# Mutations in a nanobody directed at a bacterial (2Fe-2S) ferredoxin domain-containing protein

The binder, a 124-residue nanobody, covered a helical face and adjoining strand of its target, a bacterial (2Fe-2S) ferredoxin domain-containing protein. This surface mixed hydrophobic side chains with acidic and basic ones.

Target sequence: MSVQFCIGGCCTRAGAREAYEALLDSLKEAGALGKVSVVPVDCVDMCSDAPVLRQLPDRKWARRVSPAWAARLGRDLAKDRRAR

Starting nanobody: QVQLQESGGGLVQAGDSLRLSCAASGRTYILNIMGWFRQAPGKEREFVAGIEIKGGRTHYADFVKGRFTISRDNVKNTVYLQMNSLKPEDTAVYYCAAALGPFHIYSEDAWDYWGQGTQVTVSS

Predicted starting complex, target first:
Amino acid sequence: MSVQFCIGGCCTRAGAREAYEALLDSLKEAGALGKVSVVPVDCVDMCSDAPVLRQLPDRKWARRVSPAWAARLGRDLAKDRRAR
Amino acid sequence: QVQLQESGGGLVQAGDSLRLSCAASGRTYILNIMGWFRQAPGKEREFVAGIEIKGGRTHYADFVKGRFTISRDNVKNTVYLQMNSLKPEDTAVYYCAAALGPFHIYSEDAWDYWGQGTQVTVSS
Repeated sequence: MSVQFCIGGCCTRAGAREAYEALLDSLKEAGALGKVSVVPVDCVDMCSDAPVLRQLPDRKWARRVSPAWAARLGRDLAKDRRAR
Repeated sequence: QVQLQESGGGLVQAGDSLRLSCAASGRTYILNIMGWFRQAPGKEREFVAGIEIKGGRTHYADFVKGRFTISRDNVKNTVYLQMNSLKPEDTAVYYCAAALGPFHIYSEDAWDYWGQGTQVTVSS
């Protein structure tokens, strides 16, 4: 399972680093850091929608990702449950 | 809450070697690159070397290639900067740094966590 998370300049200004850390914190707490690969990526030209992430192989970006939403995603991914 | 602590600085003569160490603690699982910057008196902080946590890919500023080697101990969450053939112009405070992503690494603005620095002085 692989998640691409944008932490480029405009995503960072929109709070992406906090949401990225919340995702990793939830995966750590659930013992899933070895199961779920979170890959930081640079700018993907989606500044009005930032923060953004996507779950490969799905190419669609989740948009306006909050820290709370990211933490929930991490718990769901740890259960091998697909995020909505 | 990533904390970085440098050690290994000191006073040496030109041509000598020094090894700097940087130990990371806290939420280290969020990091993807660790590295070193330096700042000489009256100059801006400049990138020296970096190592990616995953895969171990290394990066060097042009001025230090061939003389400095960055390495990492995976078990200890510690990175090292082996500095050989030191010159007086290498005199600076050396800072350990760490970042969430391995891009724009020559800019200090891309690095999220910083140590307090360790002084390296190279006399002629």

Numbering is sequential along each chain, not by an antibody scheme. The binder's CDR1 loop lay mainly against target E21, L24, D25, K28 and L33, while CDR3 reached target I7, R17, Y20, E21 and P40 to D42.

All structures and outcomes were computed, and nothing was measured in a laboratory. Each candidate carried several binder mutations and was compared with the template, the best design up to that point.

## Candidate 1: N32Y and L100D

Binder N32 hydrogen-bonded to target Y20 and touched P40, while binder L100 rested against target R17 and Y20. N32Y with L100D was predicted to weaken binding greatly. No reliable placement emerged. Burying aspartate in a leucine's place was probably costly, and tyrosine may have crowded position 32.

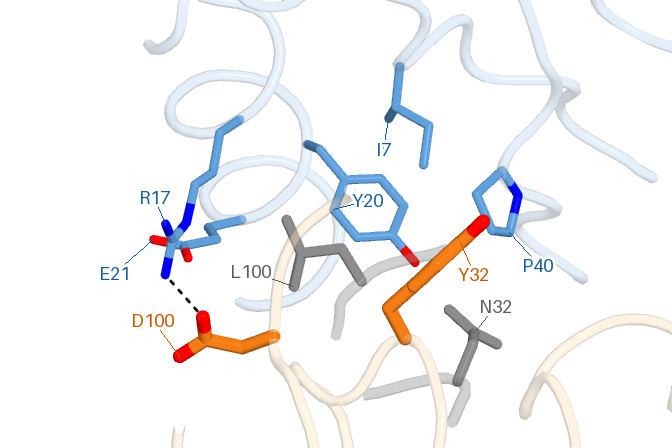
L100D and N32Y near target R17, Y20 and P40, with old side chains gray, new ones orange and target residues blue. Dashes in these pictures mark polar contacts in a single prediction; the discussion ignores those that don't recur across predictions.

## Candidate 2: R27H, L100G and D112R

Binder R27 formed salt bridges with target E21 and D25, binder D112 paired with target R17, and L100 covered R17 and Y20. R27H, L100G and D112R together gave a large predicted loss. The binding mode became uncertain, plausibly because glycine removed hydrophobic surface, histidine offered little charge, and the new arginine faced another positive group.

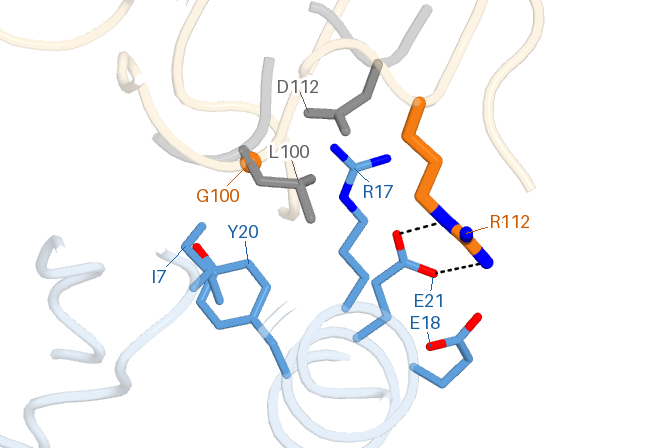
L100G and D112R beside target R17, Y20 and E21.

## Candidate 3: N32G and F103Y

N32G removed the side chain that met target Y20 and P40, and F103Y added a hydroxyl to the ring lying against target I7, P40, V41 and D42. The predicted effect was negative. Binder Y103 kept those neighbors and hydrogen-bonded to the P40 backbone, but G32 made no persistent contact. The added bond may not have offset that loss or glycine's flexibility.

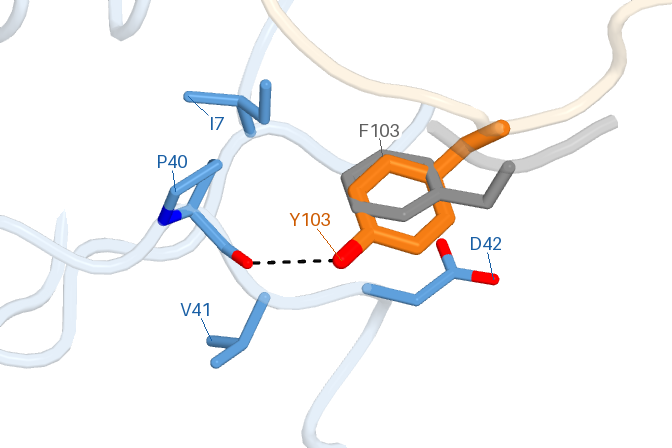
F103Y among target I7, P40, V41 and D42.

## Candidate 4: R27K, Y29L and Y113F

Binder Y29 lay against target L24, K28 and L33 and hydrogen-bonded to D25. Binder Y113 hydrogen-bonded to target E21, and R27 paired with both acids. R27K, Y29L and Y113F were predicted to destabilize the complex severely. The nanobody could not be positioned dependably. Lysine preserved the charge, so losing the tyrosine hydroxyls and the ring at 29 seemed the likelier cause.

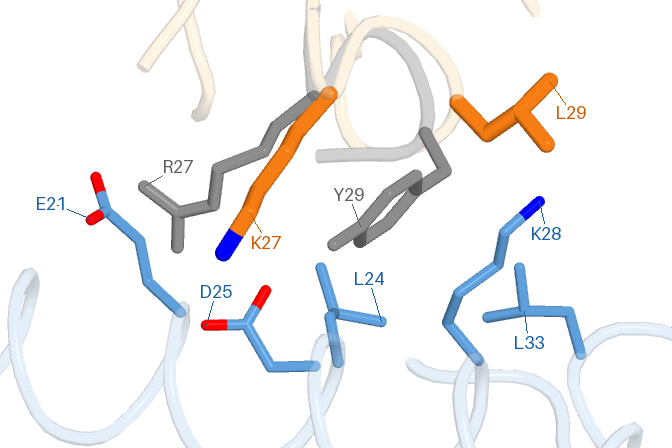
Y29L and R27K, overlaid on the template's pose, near target E21, L24, D25, K28 and L33.

## Candidate 5: I30Y and A110S

Binder I30 contacted target E21 and L24, whereas binder A110 only grazed target R17. With I30Y and A110S, the design was predicted to bind more tightly, and it became the template.

Y30 retained the isoleucine's contacts and extended to target D25, forming a hydrogen bond. S110 had no lasting contact, and binder R27 let go of E21. Tyrosine probably suited this spot because its ring could cover a leucine while its hydroxyl reached an acid, although it was not tested alone.

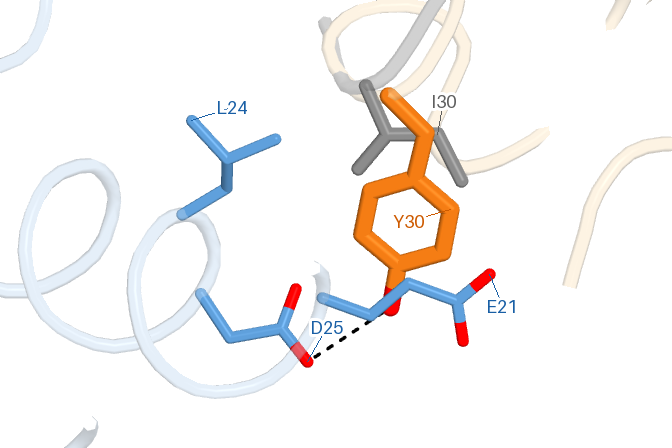
I30Y against target E21, L24 and D25.

## Candidate 6: Y29N and L100Y

Y29N replaced the ring that met target L24, K28 and L33, and L100Y enlarged the residue touching target R17 and Y20. A large predicted loss followed, with no well-defined arrangement of the chains. Asparagine was likely too short and polar for its patch, and tyrosine may have been too bulky at 100.

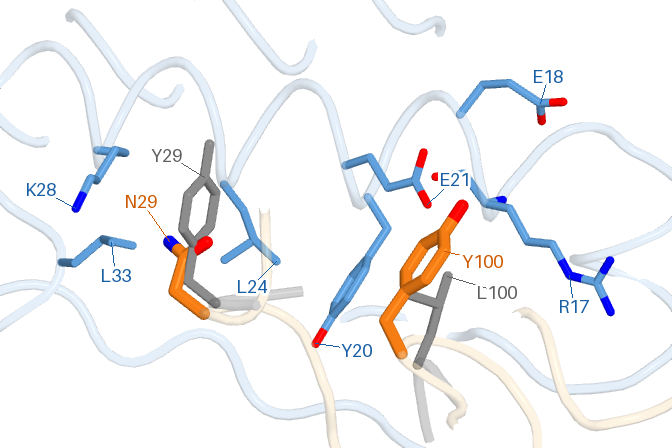
L100Y and Y29N, overlaid on the template's pose, with target R17, Y20, L24, K28 and L33.

## Candidate 7: Y30Q and D112F

Binder Y30 spanned target E21, L24 and D25, and binder D112 was salt-bridged to target R17. Y30Q with D112F was predicted to bind far more weakly. The geometry was unresolved. Glutamine could hydrogen-bond but lacked a broad ring face, and phenylalanine may have been too large beside R17.

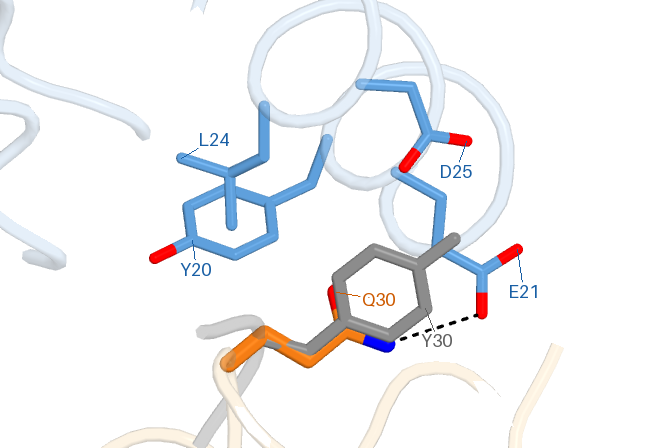
Y30Q near target E21, L24 and D25.

## Candidate 8: Y30H and N32V

Y30H and N32V altered the binder's hydrogen-bonding partners for target D25 and Y20, respectively. The predicted effect was strongly negative, and no trustworthy orientation was found. Histidine may have fallen short of D25, while valine offered no polar group to Y20.

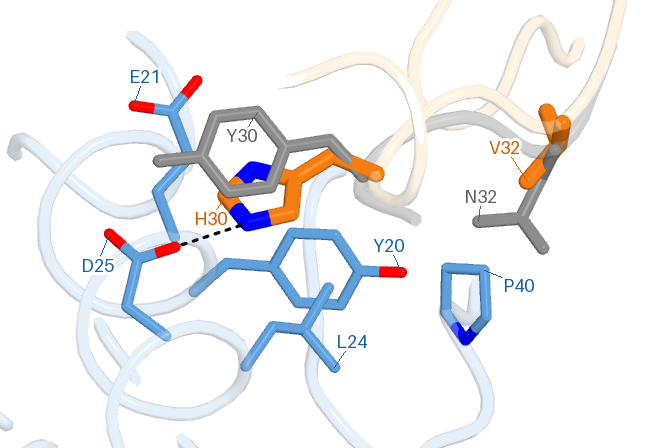
Y30H and N32V beside target Y20, L24, D25 and P40.

## Candidate 9: R27I and F103N

In this template, binder R27 paired with target D25, and binder F103 lay along target P40, V41 and D42. R27I and F103N were predicted to weaken binding sharply. The complex had no clear geometry, perhaps because isoleucine could not form a salt bridge and asparagine covered the strand less well than a ring.

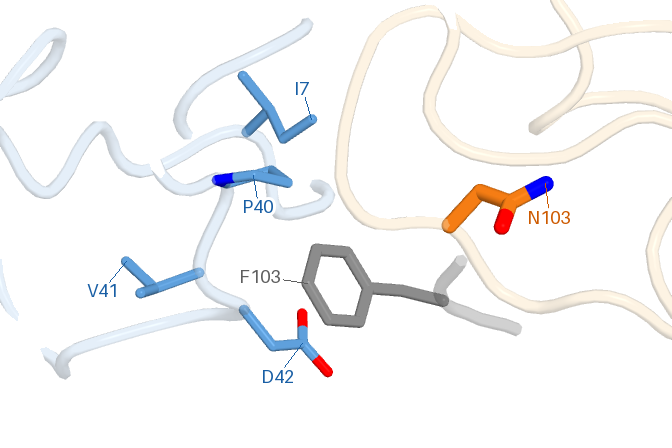
F103N, overlaid on the template's pose, near target I7, P40, V41 and D42.

## Candidate 10: N32S, H104R and D112A

Binder N32 hydrogen-bonded to target Y20, binder H104 did so to target D42, and binder D112 paired with target R17. N32S, H104R and D112A were together predicted to stabilize the complex, and all were carried into the new template.

R104 formed a salt bridge with D42. S32 only brushed Y20 and P40, and A112 touched R17 without an ionic bond. The new charge pair was the likeliest benefit, and the former polar bonds at 32 and 112 appeared dispensable in this combination.

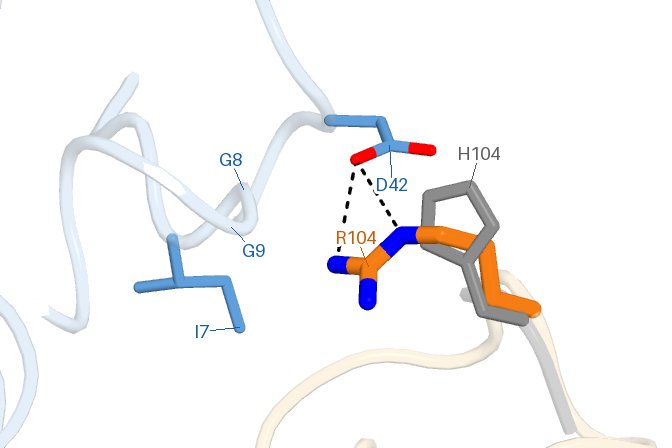
H104R with target I7, G8, G9 and D42.

## Candidate 11: Y30D, L100Q and Y113F

Binder Y30 and Y113 hydrogen-bonded to target D25 and E21, respectively, and L100 contacted target R17 and Y20. Y30D, L100Q and Y113F produced a large predicted loss, leaving the placement in doubt. Aspartate was probably repelled by the target acids, while the other mutations gave up a hydrophobic side chain and a hydroxyl.

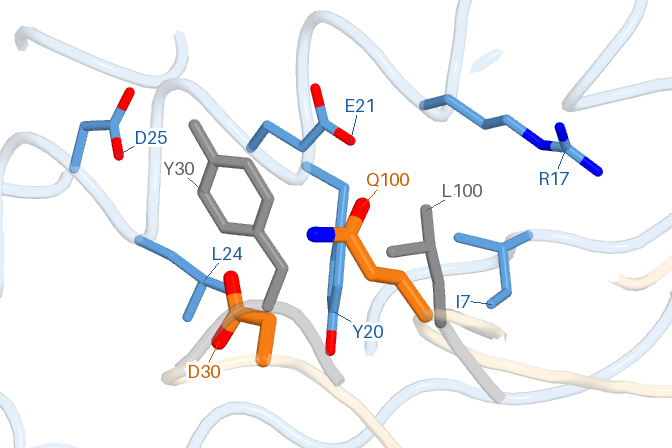
Y30D and L100Q, overlaid on the template's pose, near target R17, Y20, E21 and D25.

## Candidate 12: Y29S and Y30H

Y29S and Y30H replaced the adjacent tyrosines that both touched target L24 and hydrogen-bonded to D25. This was predicted to destabilize the complex greatly. No convincing binding mode remained, and the smaller side chains presumably could not cover the helix and reach the acid together.

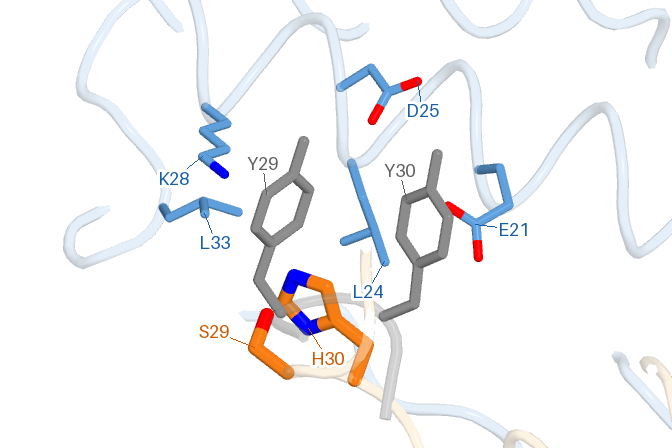
Y30H and Y29S facing target E21, L24, D25, K28 and L33.

## Candidate 13: Y29I, Y30R and F103M

Y29I and Y30R changed the same tyrosines over target L24 and D25, while F103M changed the ring against target I7 and P40 to D42. The candidate was predicted to bind much more weakly, and its position was indeterminate. Hydrophobicity at 29 and 103 and a complementary charge at 30 apparently did not substitute for the aromatic shapes.

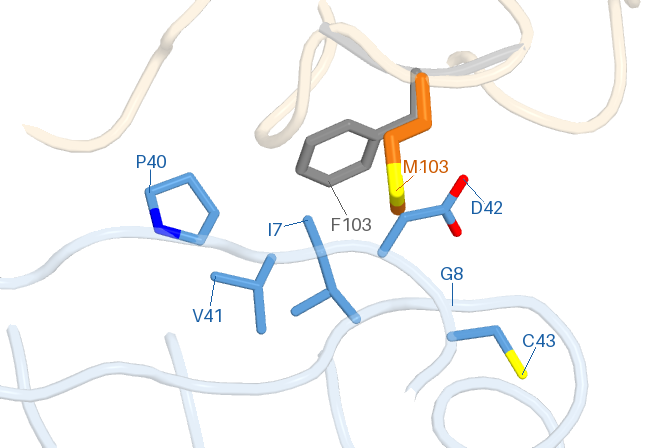
F103M, overlaid on the template's pose, beside target I7, P40, V41 and D42.

## Candidate 14: L100W and R104L

Binder L100 sat against target R17 and Y20, and binder R104 was salt-bridged to target D42. For L100W with R104L, the predicted effect was strongly negative.

W100 additionally reached target I7 and E21, but L104 made no consistent contact, and binder R27 fitted less closely against D25. The wider footprint did not compensate, probably because the salt bridge was gone or the indole strained the fit.

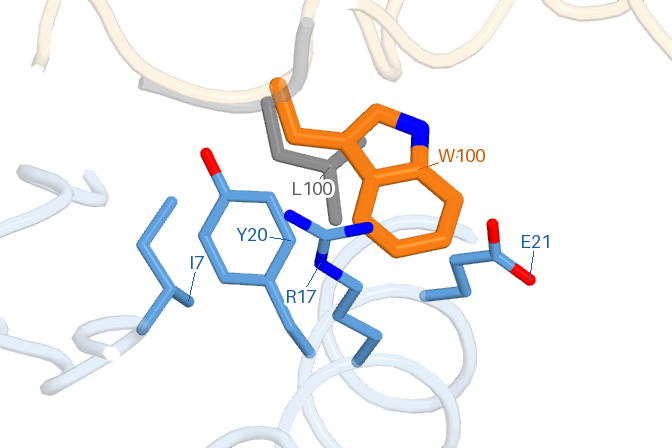
L100W among target I7, R17, Y20 and E21.

## Candidate 15: Y29F and Y30I

Binder Y29 and Y30 each hydrogen-bonded to target D25. Y29F, combined with the reversion Y30I, was predicted to weaken binding greatly.

F29 still touched target L24, D25, K28 and L33, I30 touched E21 and L24, and binder R27 regained its salt bridge with E21. Both hydroxyl bonds to D25 disappeared, however. With the nonpolar contacts largely preserved, this suggested that those bonds mattered, without showing which mattered more.

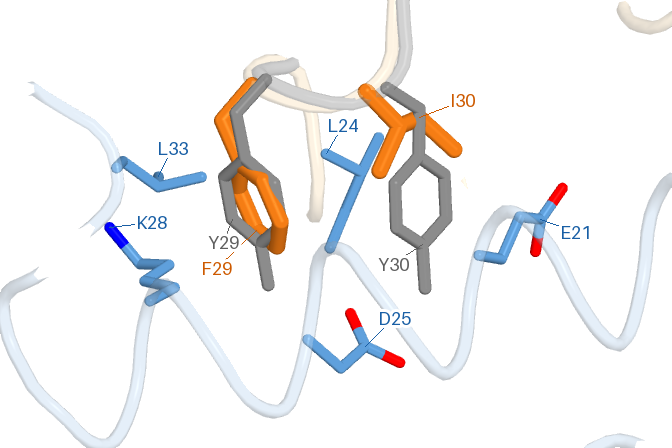
Y29F and Y30I against target E21, L24, D25, K28 and L33.

## Candidate 16: F103L and Y113W

Binder F103 contacted target I7, P40, V41 and D42, and binder Y113 hydrogen-bonded to target E21. F103L and Y113W led to a large predicted loss. L103 no longer reached P40, and W113 made only marginal contact with E21. The missing hydrogen bond was a plausible cause, as was the loss of a flat ring along the strand.

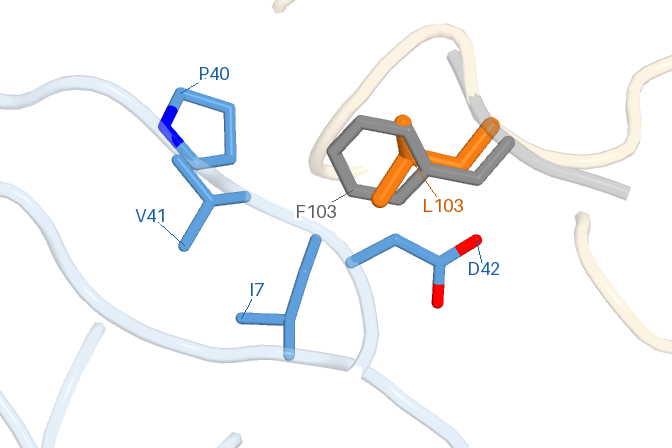
F103L beside target I7, P40, V41 and D42.

## Candidate 17: R27K and F103H

Binder R27 touched and paired with target D25, while F103 met target I7 and P40 to D42. R27K with F103H was predicted to strengthen binding, and this candidate became the template.

K27 kept the salt bridge, and H103 contacted only V41 and D42. These reduced contacts did not explain the gain, though a polar ring may have suited the neighboring acid. The result also showed that R27K, present in candidate 4, could be tolerated in another combination.

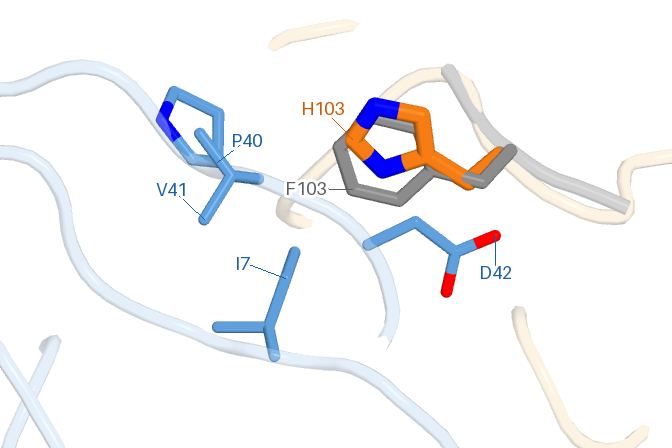
F103H near target I7, P40, V41 and D42.

## Candidate 18: R104H and A112Q

In this template, binder R104 paired with target D42, touched G8 and hydrogen-bonded to the I7 backbone. Binder A112 touched target R17. R104H with A112Q gave a predicted loss, so neither was kept.

H104 hydrogen-bonded to D42 but lost the other links. Q112 still touched R17, as binder Y113 now did, while binder D109 lost its backbone hydrogen bond to that residue. Arginine's reach and charge probably served better at 104, although glutamine may also have disturbed the loop.

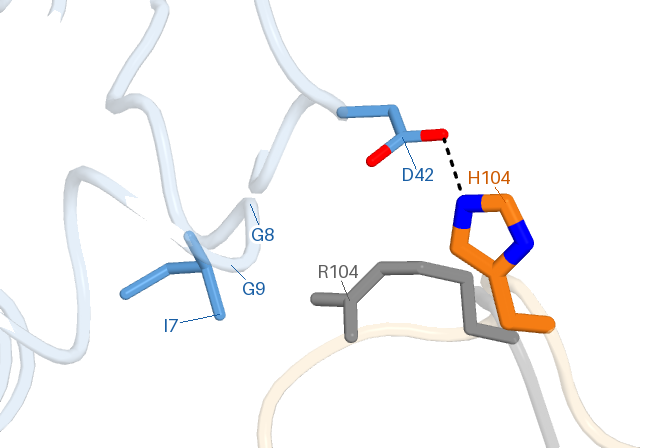
R104H with target I7, G8, G9 and D42.

## The resulting design

Candidate 17 was the best design overall, carrying R27K, I30Y, N32S, F103H, H104R, A110S and D112A. It was predicted to bind far more tightly than the starting nanobody, with a confidently modelled interface.

Final nanobody: QVQLQESGGGLVQAGDSLRLSCAASGKTYYLSIMGWFRQAPGKEREFVAGIEIKGGRTHYADFVKGRFTISRDNVKNTVYLQMNSLKPEDTAVYYCAAALGPHRIYSEDSWAYWGQGTQVTVSS

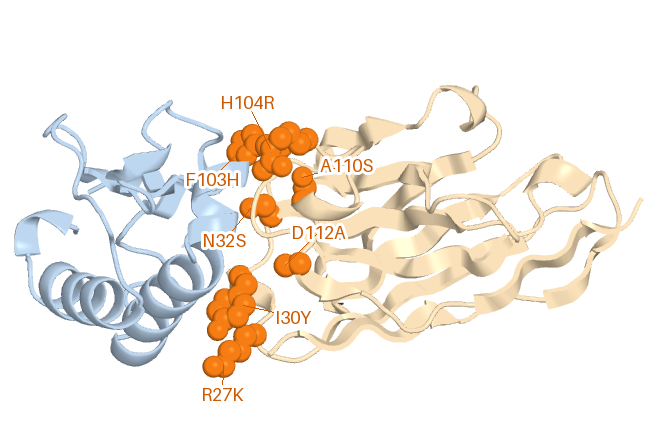
The whole final complex, with the target pale blue, the binder pale orange and side chains differing from the start as orange spheres.

## What the predictions favored at this surface

No mutation was tested alone, so these preferences were inferred from combinations. Along the target helix, the predictions favored tyrosines at binder positions 29 and 30, with rings covering L24 and hydroxyls bonding to D25. A positive side chain at 27 also paired with D25. Leucine at 100 suited target R17 and Y20, and tyrosine at 113 supplied a hydrogen bond to target E21.

At the strand, they favored a compact ring at binder 103, histidine or phenylalanine, against target V41 and D42, and arginine at 104 to link D42 with the I7 backbone. Serine at 32 and alanine at 112 sufficed, with binder D109 adding a backbone hydrogen bond to target R17.

The predictions argued against replacing the interface tyrosines or L100, placing an acid beside target E21 and D25, putting bulky side chains at 32 or 112, or removing the positive charge that faced target D42.